# Mutating a minibinder against a Bacillales spore coat protein

The target is a spore coat protein from Bacillales.

Target sequence: MPVFPDEIDLLSLFECEPKLLDTSSKDYPFYYNEATYQFSNGEEDFFVMLSPSYGEVKIQVTKRSSNRLISLLDLKRVDKFEIIADKKDHSSILVTVVNEDSLQMIEIDFKPYFKQIFKEHLTR

Starting binder: GLTIEEDDDGNLTAEFESPDAKFHIRAKDDKLVALFSSKSGRRVVIKLKVKTKEERRESFFAVVAFFLSLVNN

Computed backbone of the complex, before any changes:
């Protein structure tokens, strides 16, 4: 089962309340919902969509001044979504995809500026 | 039951769970975030900026008291 942070941790990291897809039941677990976050670091605007139980992550990054697309990450089989840093001047995550013969790791900084590093490791 | 923890830097967390309600409060660095939910469907989200360690502590315990009042009523 995919591993994602709790809603409180994401609220802290993104500093905004998510828009939840299913609001028909107030006790519906966050893990089985779809959450959309929109926030900015002053230079870039971020659109983040998470579906933890499905392991789905979409992260769209645009330049705030021009609305130009910088990055679009659209992953359908995420195994792990980790918060690596949640500090005043440094926010980052690590997204992990485990395949039969490889491990893909995507590091993303949200603050102070957008940074993305993709690494692939062969596991034989 | 209610669990409160404070670290050496003055960061505070609270967790509460019962059959009828649960809540989680995190006051870390310059921000406080909190979530309350109940079986009846009541949901409260709090997000605050806290500028000092003193403000962080004051806001944290104010939110704890507020959420406990929601649990008891």
């Amino acid at each position: 089962m995919p591993v994602f942070p709790d809603e409180i941790d994401l609220l802290s990291l993104f500093e905004c309340e998510p828009k939840l897809l299913d609001t028909s039941s107030k006790d519906y677990p966050f893990y089985y919902n779809e959450a959309t976050y929109q926030f900015s670091n002053g230079e870039e605007d971020f659109f983040v969509m998470l579906s933890p139980s499905y392991g789905e992550v979409k992260i769209q990054v645009t330049k705030r001044s021009s609305n130009r697309l910088i990055s679009l990450l659209d992953l359908k089989r995420v195994d792990k979504f980790e918060i690596i840093a949640d500090k005043k001047d440094h926010s980052s995550i690590l997204v992990t995809v485990v395949n039969e013969d490889s491990l893909q790791m995507i590091e993303i900084d949200f603050k102070p500026y957008f940074k993305q590093i993709f690494k692939e490791h062969l596991t034989r | 039951g209610l669990t409160i923890e404070e670290d050496d830097d003055g960061n505070l967390t609270a967790e509460f769970e019962s059959p009828d309600a649960k809540f989680h409060i995190r006051a870390k660095d310059d921000k406080l975030v909190a979530l309350f939910s109940s079986k009846s469907g009541r949901r409260v989200v709090i997000k605050l900026k806290v500028k000092t360690k003193e403000e962080r502590r004051e806001s944290f315990f104010a939110v704890v008291a507020f959420f406990l009042s929601l649990v008891n009523n």

All structures and binding effects here are computed, not measured.

## Round 1: K31R

The K31R variant is predicted to bind the target worse than the starting design, our first incumbent. Lys31, on binder strand 4, hydrogen bonds to the backbone of target Ser12 and forms salt bridges with target Glu15 and Asp86, close to the target's like-charged Lys111. With arginine, the binder cannot be placed reliably. The charge is unchanged, so the bulkier guanidinium group may fit poorly here. Lys31 stays.

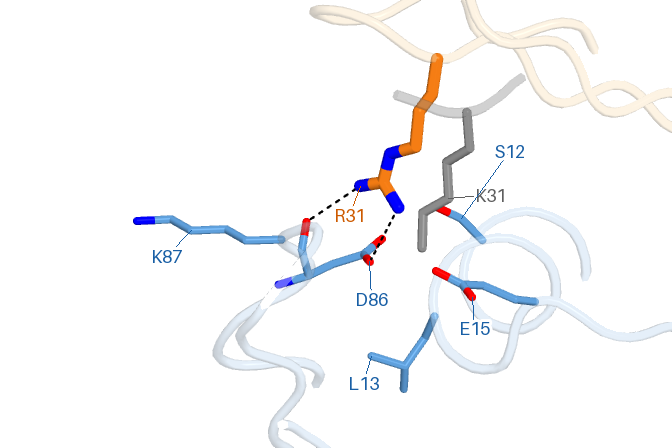
K31R beside target Ser12, Leu13, Glu15, Asp86 and Lys87, with the old side chain gray, the new one orange and target residues blue. Here and below, any dashes link polar atoms that lie close in one sampled model; the discussion ignores those that don't recur across predictions.

## Round 2: H24F

Following H24F, the modelled complex shows impaired binding. His24, on binder strand 3, rests against target Ile8. Phenylalanine looks like a natural partner for isoleucine, yet the variant has no convincing docked arrangement and is dropped. Its larger ring may be hard to accommodate, though there are no new contacts to check that against.

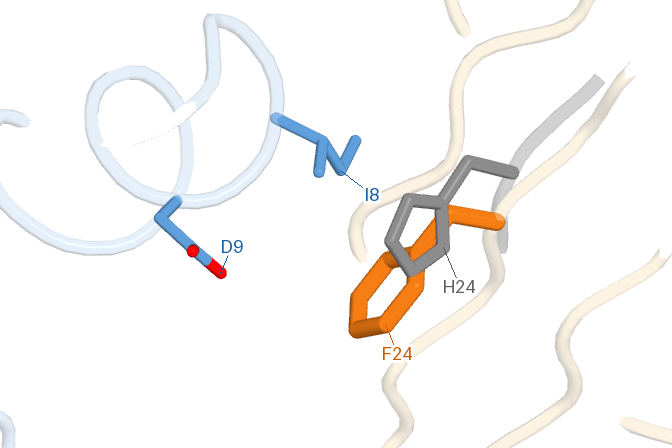
H24F with target Ile8 and Asp9.

## Round 3: R26N

With R26N, predicted binding holds steady versus the incumbent. Arg26, on binder strand 3, forms a salt bridge with target Asp9; asparagine hydrogen bonds to that residue instead and also touches target Ile8. Elsewhere, binder Asp29 and Asp30 pick up target Lys88, while binder Arg43 loses its bridge to target Glu17. The gains and losses plausibly cancel, and a tie leaves the incumbent in place.

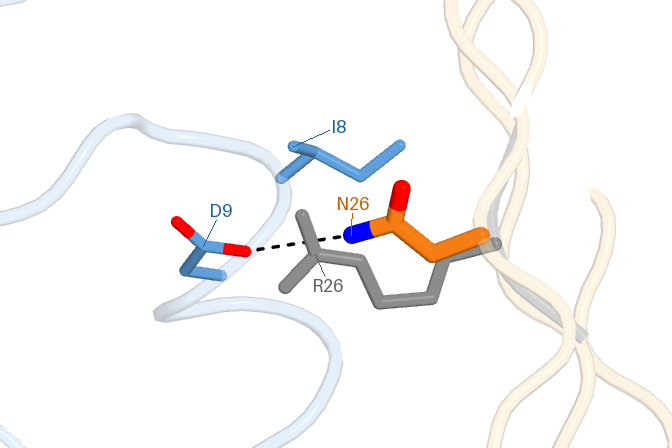
R26N with target Ile8 and Asp9.

## Round 4: I46Y

Against the incumbent, I46Y likely ties on predicted binding. Ile46, on binder strand 5, only grazes target Leu11, and tyrosine does the same. Side chains alternate faces along a strand, so with binder Val45 and Lys47 facing the target, this one probably points away. The bridge from binder Arg43 to target Glu17 disappears again at no evident cost. The mutation is not kept.

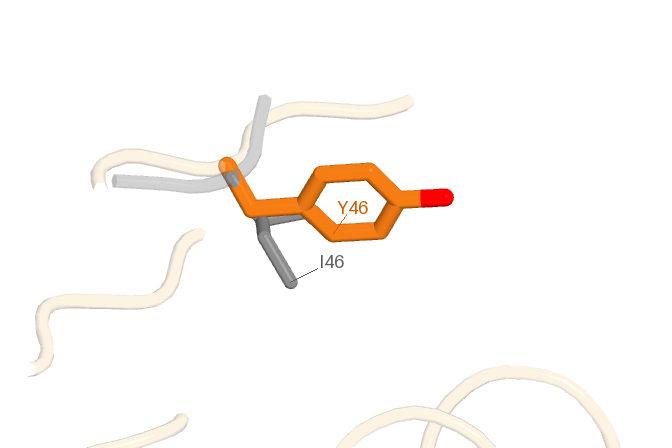
I46Y, with no target residue near enough to draw.

## Round 5: A34L/K47E

Binding-wise, the A34L/K47E variant is predicted to be impaired. Ala34, on binder strand 4, hardly reaches target Ile8 and Leu11, while Lys47, on strand 5, lies against target Glu15 and hydrogen bonds to its backbone. The variant gives no trustworthy pose and is discarded. Glutamate beside glutamate could repel, and leucine could crowd the binder's own core, but the two effects cannot be separated.

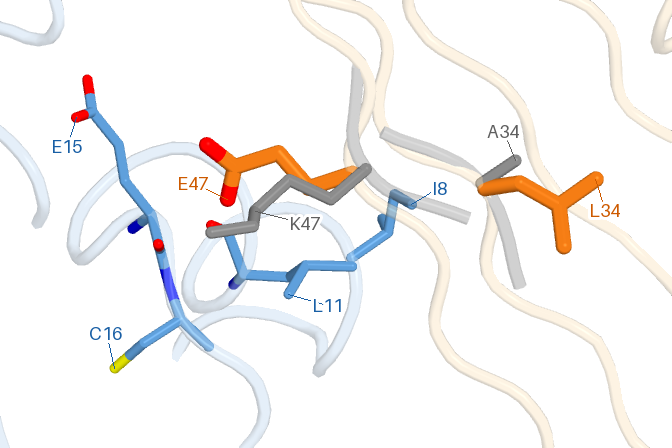
A34L/K47E laid onto the incumbent's pose, with target Ile8, Leu11, Glu15 and Cys16.

## Round 6: R43H

The R43H variant is expected to bind the target worse. Arg43, on binder strand 5, forms salt bridges with target Glu7 and Glu17, and with histidine the docking becomes uncertain. Histidine is shorter and mostly neutral, so it probably serves this acidic patch poorly. Losing the Glu17 bridge was tolerable earlier, but giving up the long cation altogether appears not to be. Arg43 stays.

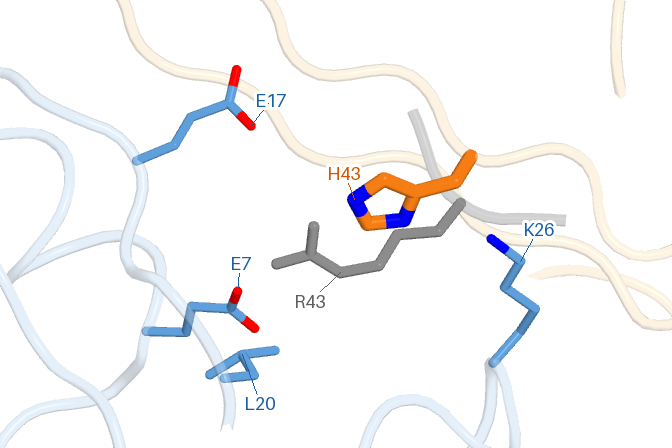
R43H with target Glu7, Glu17, Leu20 and Lys26.

## Round 7: V45P/I46L

Following V45P/I46L, the complex shows impaired binding in the prediction. On binder strand 5, Val45 contacts target Leu11 and Glu17, while Ile46 only skims Leu11. No dependable placement emerges, and the pair is dropped. Proline lacks the backbone NH used in strand pairing, which makes it the natural suspect, although it is not tested alone.

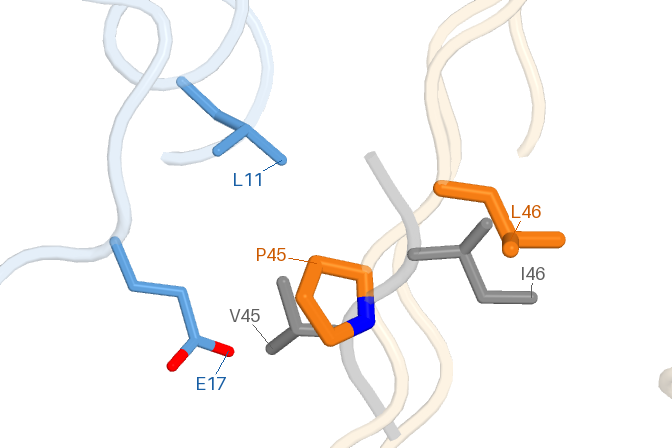
V45P/I46L with target Leu11 and Glu17.

## Round 8: K31L

With K31L, computed binding holds steady versus the incumbent. Leucine gives up the lysine's hydrogen bond to target Ser12 and its bridges to target Glu15 and Asp86, and simply leans on Glu15. It also removes the like charge near target Lys111, and binder Asp30 gains contact with target Lys88. Those changes may offset the losses, so the salt bridges look replaceable. The incumbent keeps its lysine.

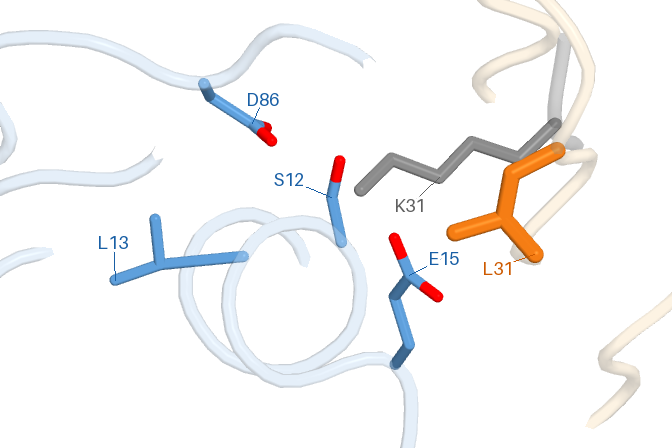
K31L with target Ser12, Leu13, Glu15 and Asp86.

## Round 9: H24L/K28R

Against the incumbent, H24L/K28R likely wins on predicted binding. Both positions are on binder strand 3. Leu24 sits against target Ile8 as histidine did, and neither lysine nor arginine at 28 holds a steady target contact. Binder Asp29 gains a hydrogen bond to the backbone of target Lys88, and binder Asp30 settles against that residue, while binder Arg43 loses its bridge to target Glu17.

An aliphatic side chain may match Ile8 better than either ring tried at 24, but the gain belongs to the pair. Both mutations enter the new incumbent.

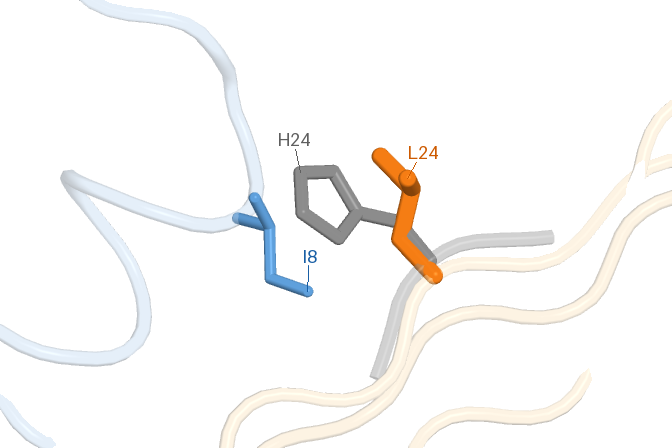
H24L with target Ile8.

## Round 10: E15R/R26A

Binding-wise, the E15R/R26A variant is predicted to be greatly improved. The binder's own Glu15, on strand 2, has no stable partner, whereas arginine there forms a salt bridge with target Asp6 and lies along target Ile8. Ala26 gives up the bridge to target Asp9 and contacts Ile8 instead.

The whole pose shifts. Binder Thr13 now meets target Ile8 and binder Lys22 pairs with target Glu7, though binder Glu17 ends up near the like-charged target Asp27. Binder Val33 leaves target Ile8, binder Leu35 leaves target Glu7, and binder Asp29 loses its hydrogen bond to target Lys88.

One reading is that a small residue at 26 makes room for the target helix carrying Ile8, while the new arginine complements its acidic edge. Neither mutation is isolated, and both are carried forward.

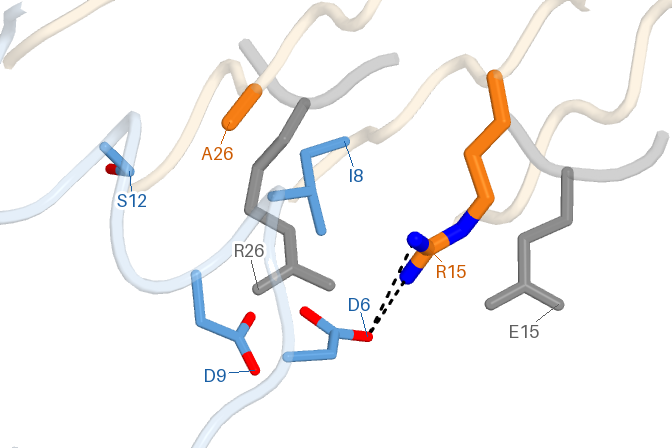
E15R/R26A with target Asp6, Ile8, Asp9 and Ser12.

## Round 11: R15K/K28 restored (R15K/R28K)

The R15K/R28K variant is modelled as binding the target worse. In the shifted incumbent, binder Arg28 forms a salt bridge with target Asp9. Lysine keeps it, just as binder Lys15 keeps the contacts with target Asp6 and Ile8. The visible loss is elsewhere, in a bridge between binder Asp29 and target Lys87. Arginine's broader hydrogen bonding may matter, but the local contacts do not explain the result. Both arginines stay.

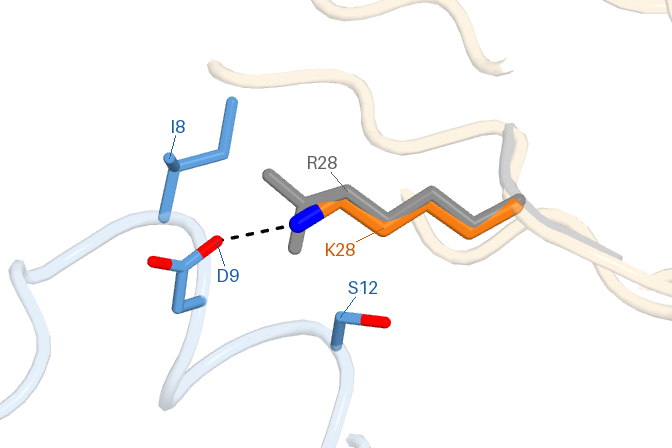
R28K with target Ile8, Asp9 and Ser12.

## Round 12: L24I/D30W

Following L24I/D30W, the modelled complex shows severely impaired binding. Binder Ile24 touches target Glu7, Ile8 and Leu11, as leucine does. In the binder loop, Asp30 contacts target Lys87 and Lys88 and hydrogen bonds to the latter's backbone; tryptophan retains only the packing against Lys88.

Binder Asp29 trades its bridge to target Lys87 for a backbone hydrogen bond to Lys88, and binder Lys31 loses its packing against target Asp86 and Lys87. This suggests that a bulky ring unsettles the loop, although isoleucine's branching could contribute. Neither mutation is kept.

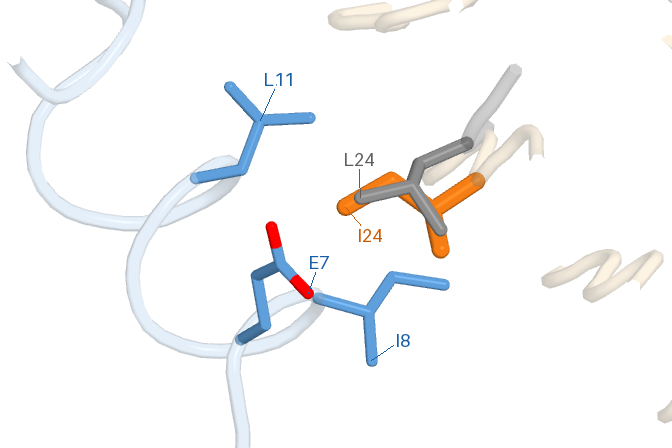
L24I with target Glu7, Ile8 and Leu11.

## Round 13: L35F

With L35F, predicted binding deteriorates sharply versus the incumbent. Leu35, on binder strand 4, sits against target Leu11 and Glu17. Phenylalanine also reaches target Glu15 and Cys16, and binder Lys47 gains a hydrogen bond to that Glu15's backbone.

However, binder Val33 comes off target Leu11, binder Arg43 stops packing against target Glu17, and binder Asp29 loses its bridge to target Lys87. The ring seems to act as a wedge, gaining contacts at its neighbors' expense. Leu35 stays.

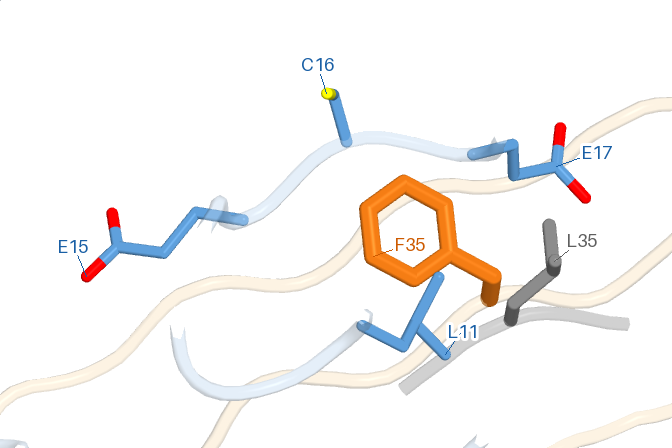
L35F with target Leu11, Glu15, Cys16 and Glu17.

## Round 14: V45L

Against the incumbent, V45L likely wins on computed binding. In the current pose, Val45 on binder strand 5 no longer has a steady target contact. Leucine, longer by one carbon, reaches target Cys16. That nonpolar contact appears to outweigh the loss of a salt bridge between binder Lys47 and target Glu15. As a lone mutation, V45L earns the credit and joins the incumbent.

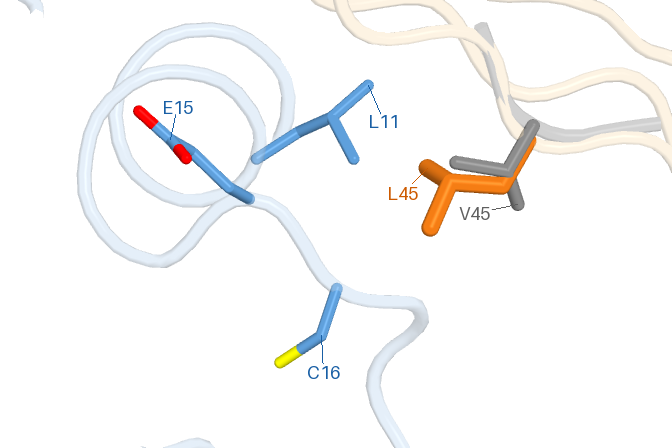
V45L with target Leu11, Glu15 and Cys16.

## Round 15: R15K/D29G

Binding-wise, the R15K/D29G variant is predicted to be essentially unchanged. Binder Lys15 preserves the bridge to target Asp6 and the contact with target Ile8. Glycine in the binder loop gives up Asp29's contact with target Lys87, and binder Leu45 slips off target Cys16. Either cation seems workable at 15, which hints, without proof, that R28K mattered more in round 11. The incumbent stands.

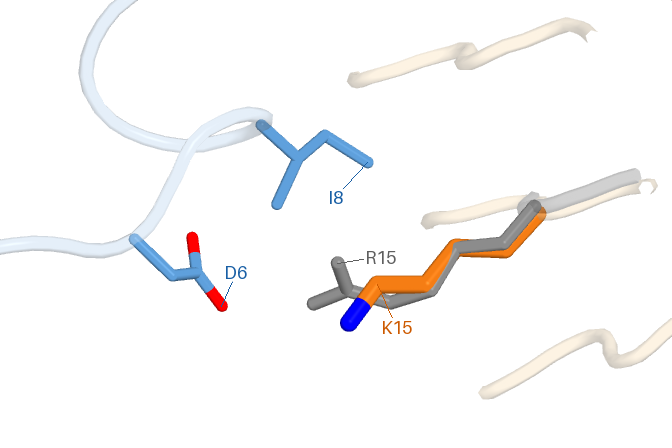
R15K with target Asp6 and Ile8.

## Round 16: D30N/L35P

The D30N/L35P variant is predicted to bind the target far worse. In the incumbent, Asp30 engages target Lys87 and Lys88, and Leu35 covers target Leu11 and Glu17. The variant finds no credible binding position and is rejected. Proline could distort binder strand 4, and asparagine removes a negative charge beside those lysines; either or both may be responsible.

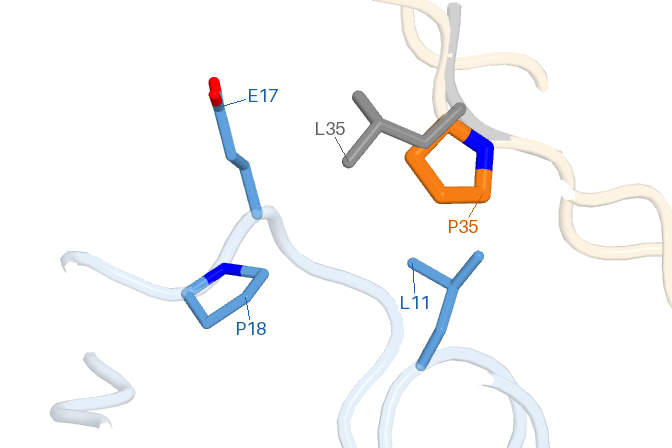
L35P laid onto the incumbent's pose, with target Leu11, Glu17 and Pro18.

## Round 17: A14R/K47R

Following A14R/K47R, the computed complex shows impaired binding. Position 14, on binder strand 2, only brushes target Ile8 as either alanine or arginine. Binder Arg47 keeps the lysine's contact with target Glu15 and adds a salt bridge to it, but also approaches the positive target Lys88. That repulsion, or trouble housing Arg14 within the binder, may outweigh the new bridge. The pair is dropped.

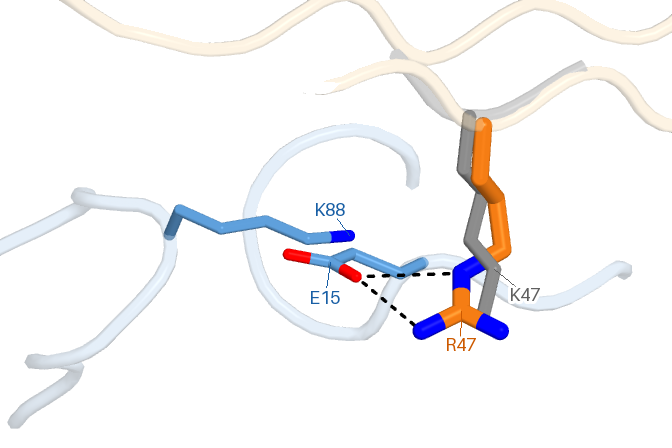
K47R with target Glu15 and Lys88.

## Round 18: E17D/L35H

With E17D/L35H, expected binding holds steady versus the incumbent. On binder strand 2, Asp17 remains near target Asp27, as the glutamate was, but gains a salt bridge with target Lys26. Binder His35 keeps leucine's contacts with target Leu11 and Glu17. Its ring may fit where the larger phenylalanine does not, or the new bridge may mask a cost. Neither mutation is carried forward.

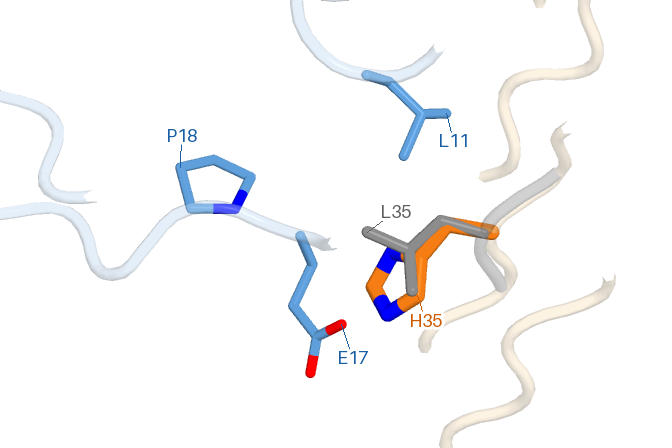
L35H with target Leu11, Glu17 and Pro18.

## Round 19: P19E/L35I

Against the incumbent, P19E/L35I likely loses on predicted binding. Binder loop position 19 scarcely reaches target Lys26 before or after, and binder Ile35 still meets target Leu11 and Glu17. Binder Lys47 regains its bridge to target Glu15, but binder Ala26 and Leu45 lose target Ile8 and Cys16, respectively. Branching close to the backbone at 35, or a loop loosened by losing proline, may disturb how the sheet sits. The incumbent is retained.

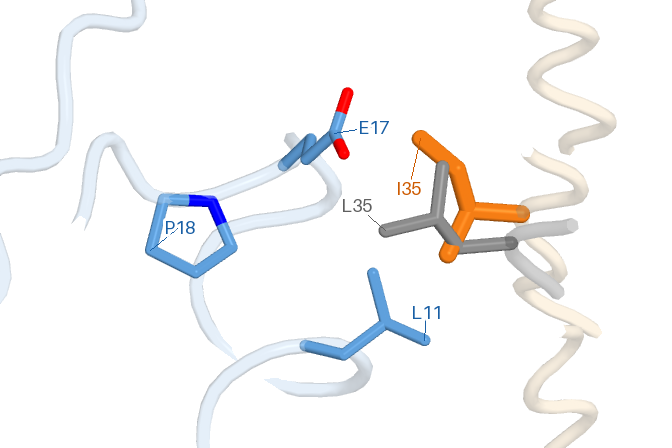
L35I with target Leu11, Glu17 and Pro18.

## The final design and what the target wants

The overall best is the round 14 design, carrying E15R/H24L/R26A/K28R/V45L. It is predicted to bind far better than the start, with a confidently modelled interface.

Final binder: GLTIEEDDDGNLTARFESPDAKFLIAARDDKLVALFSSKSGRRVLIKLKVKTKEERRESFFAVVAFFLSLVNN

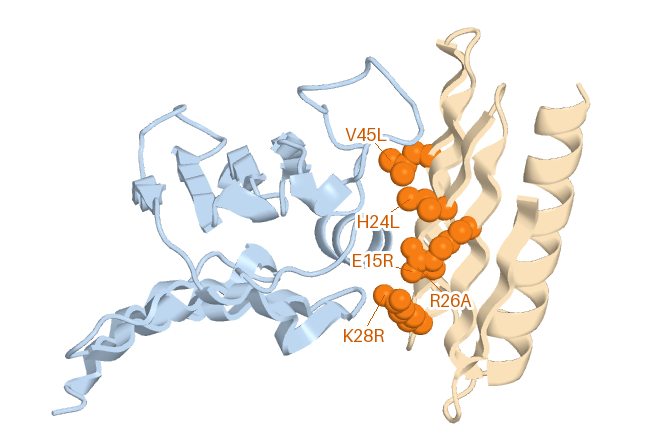
The final complex, with the target pale blue, the binder pale orange and side chains that differ from the start as orange spheres.

The predictions favor a sheet with a nonpolar center of modestly sized side chains. Binder Leu24 and a small Ala26 cover target Ile8, helped by Thr13. Binder Leu24, Val33 and Leu35 meet target Leu11, and leucine at 45 supplies the reach to target Cys16.

Around that center, they favor positive residues facing the target's acids: binder Arg15 (or lysine) for Asp6, Lys22 for Glu7, Arg28 for Asp9 and Arg43 for Glu17. Binder Lys31 pairs with target Glu15 and Asp86, although leucine ties with it in the starting design. Beside target Lys87 and Lys88, the favored binder loop keeps a compact, acidic Asp30, while position 29 looks more forgiving.

The predictions argue against phenylalanine at binder positions 24 and 35, arginine at 31 and histidine at 43. On the weaker evidence of paired mutations, they also discourage proline in the strands, isoleucine at 24 or 35, bulk at 14, 30 or 34, and glutamate or arginine at 47. An extra contact or salt bridge does not by itself improve predicted binding, so check what the neighboring residues lose in exchange.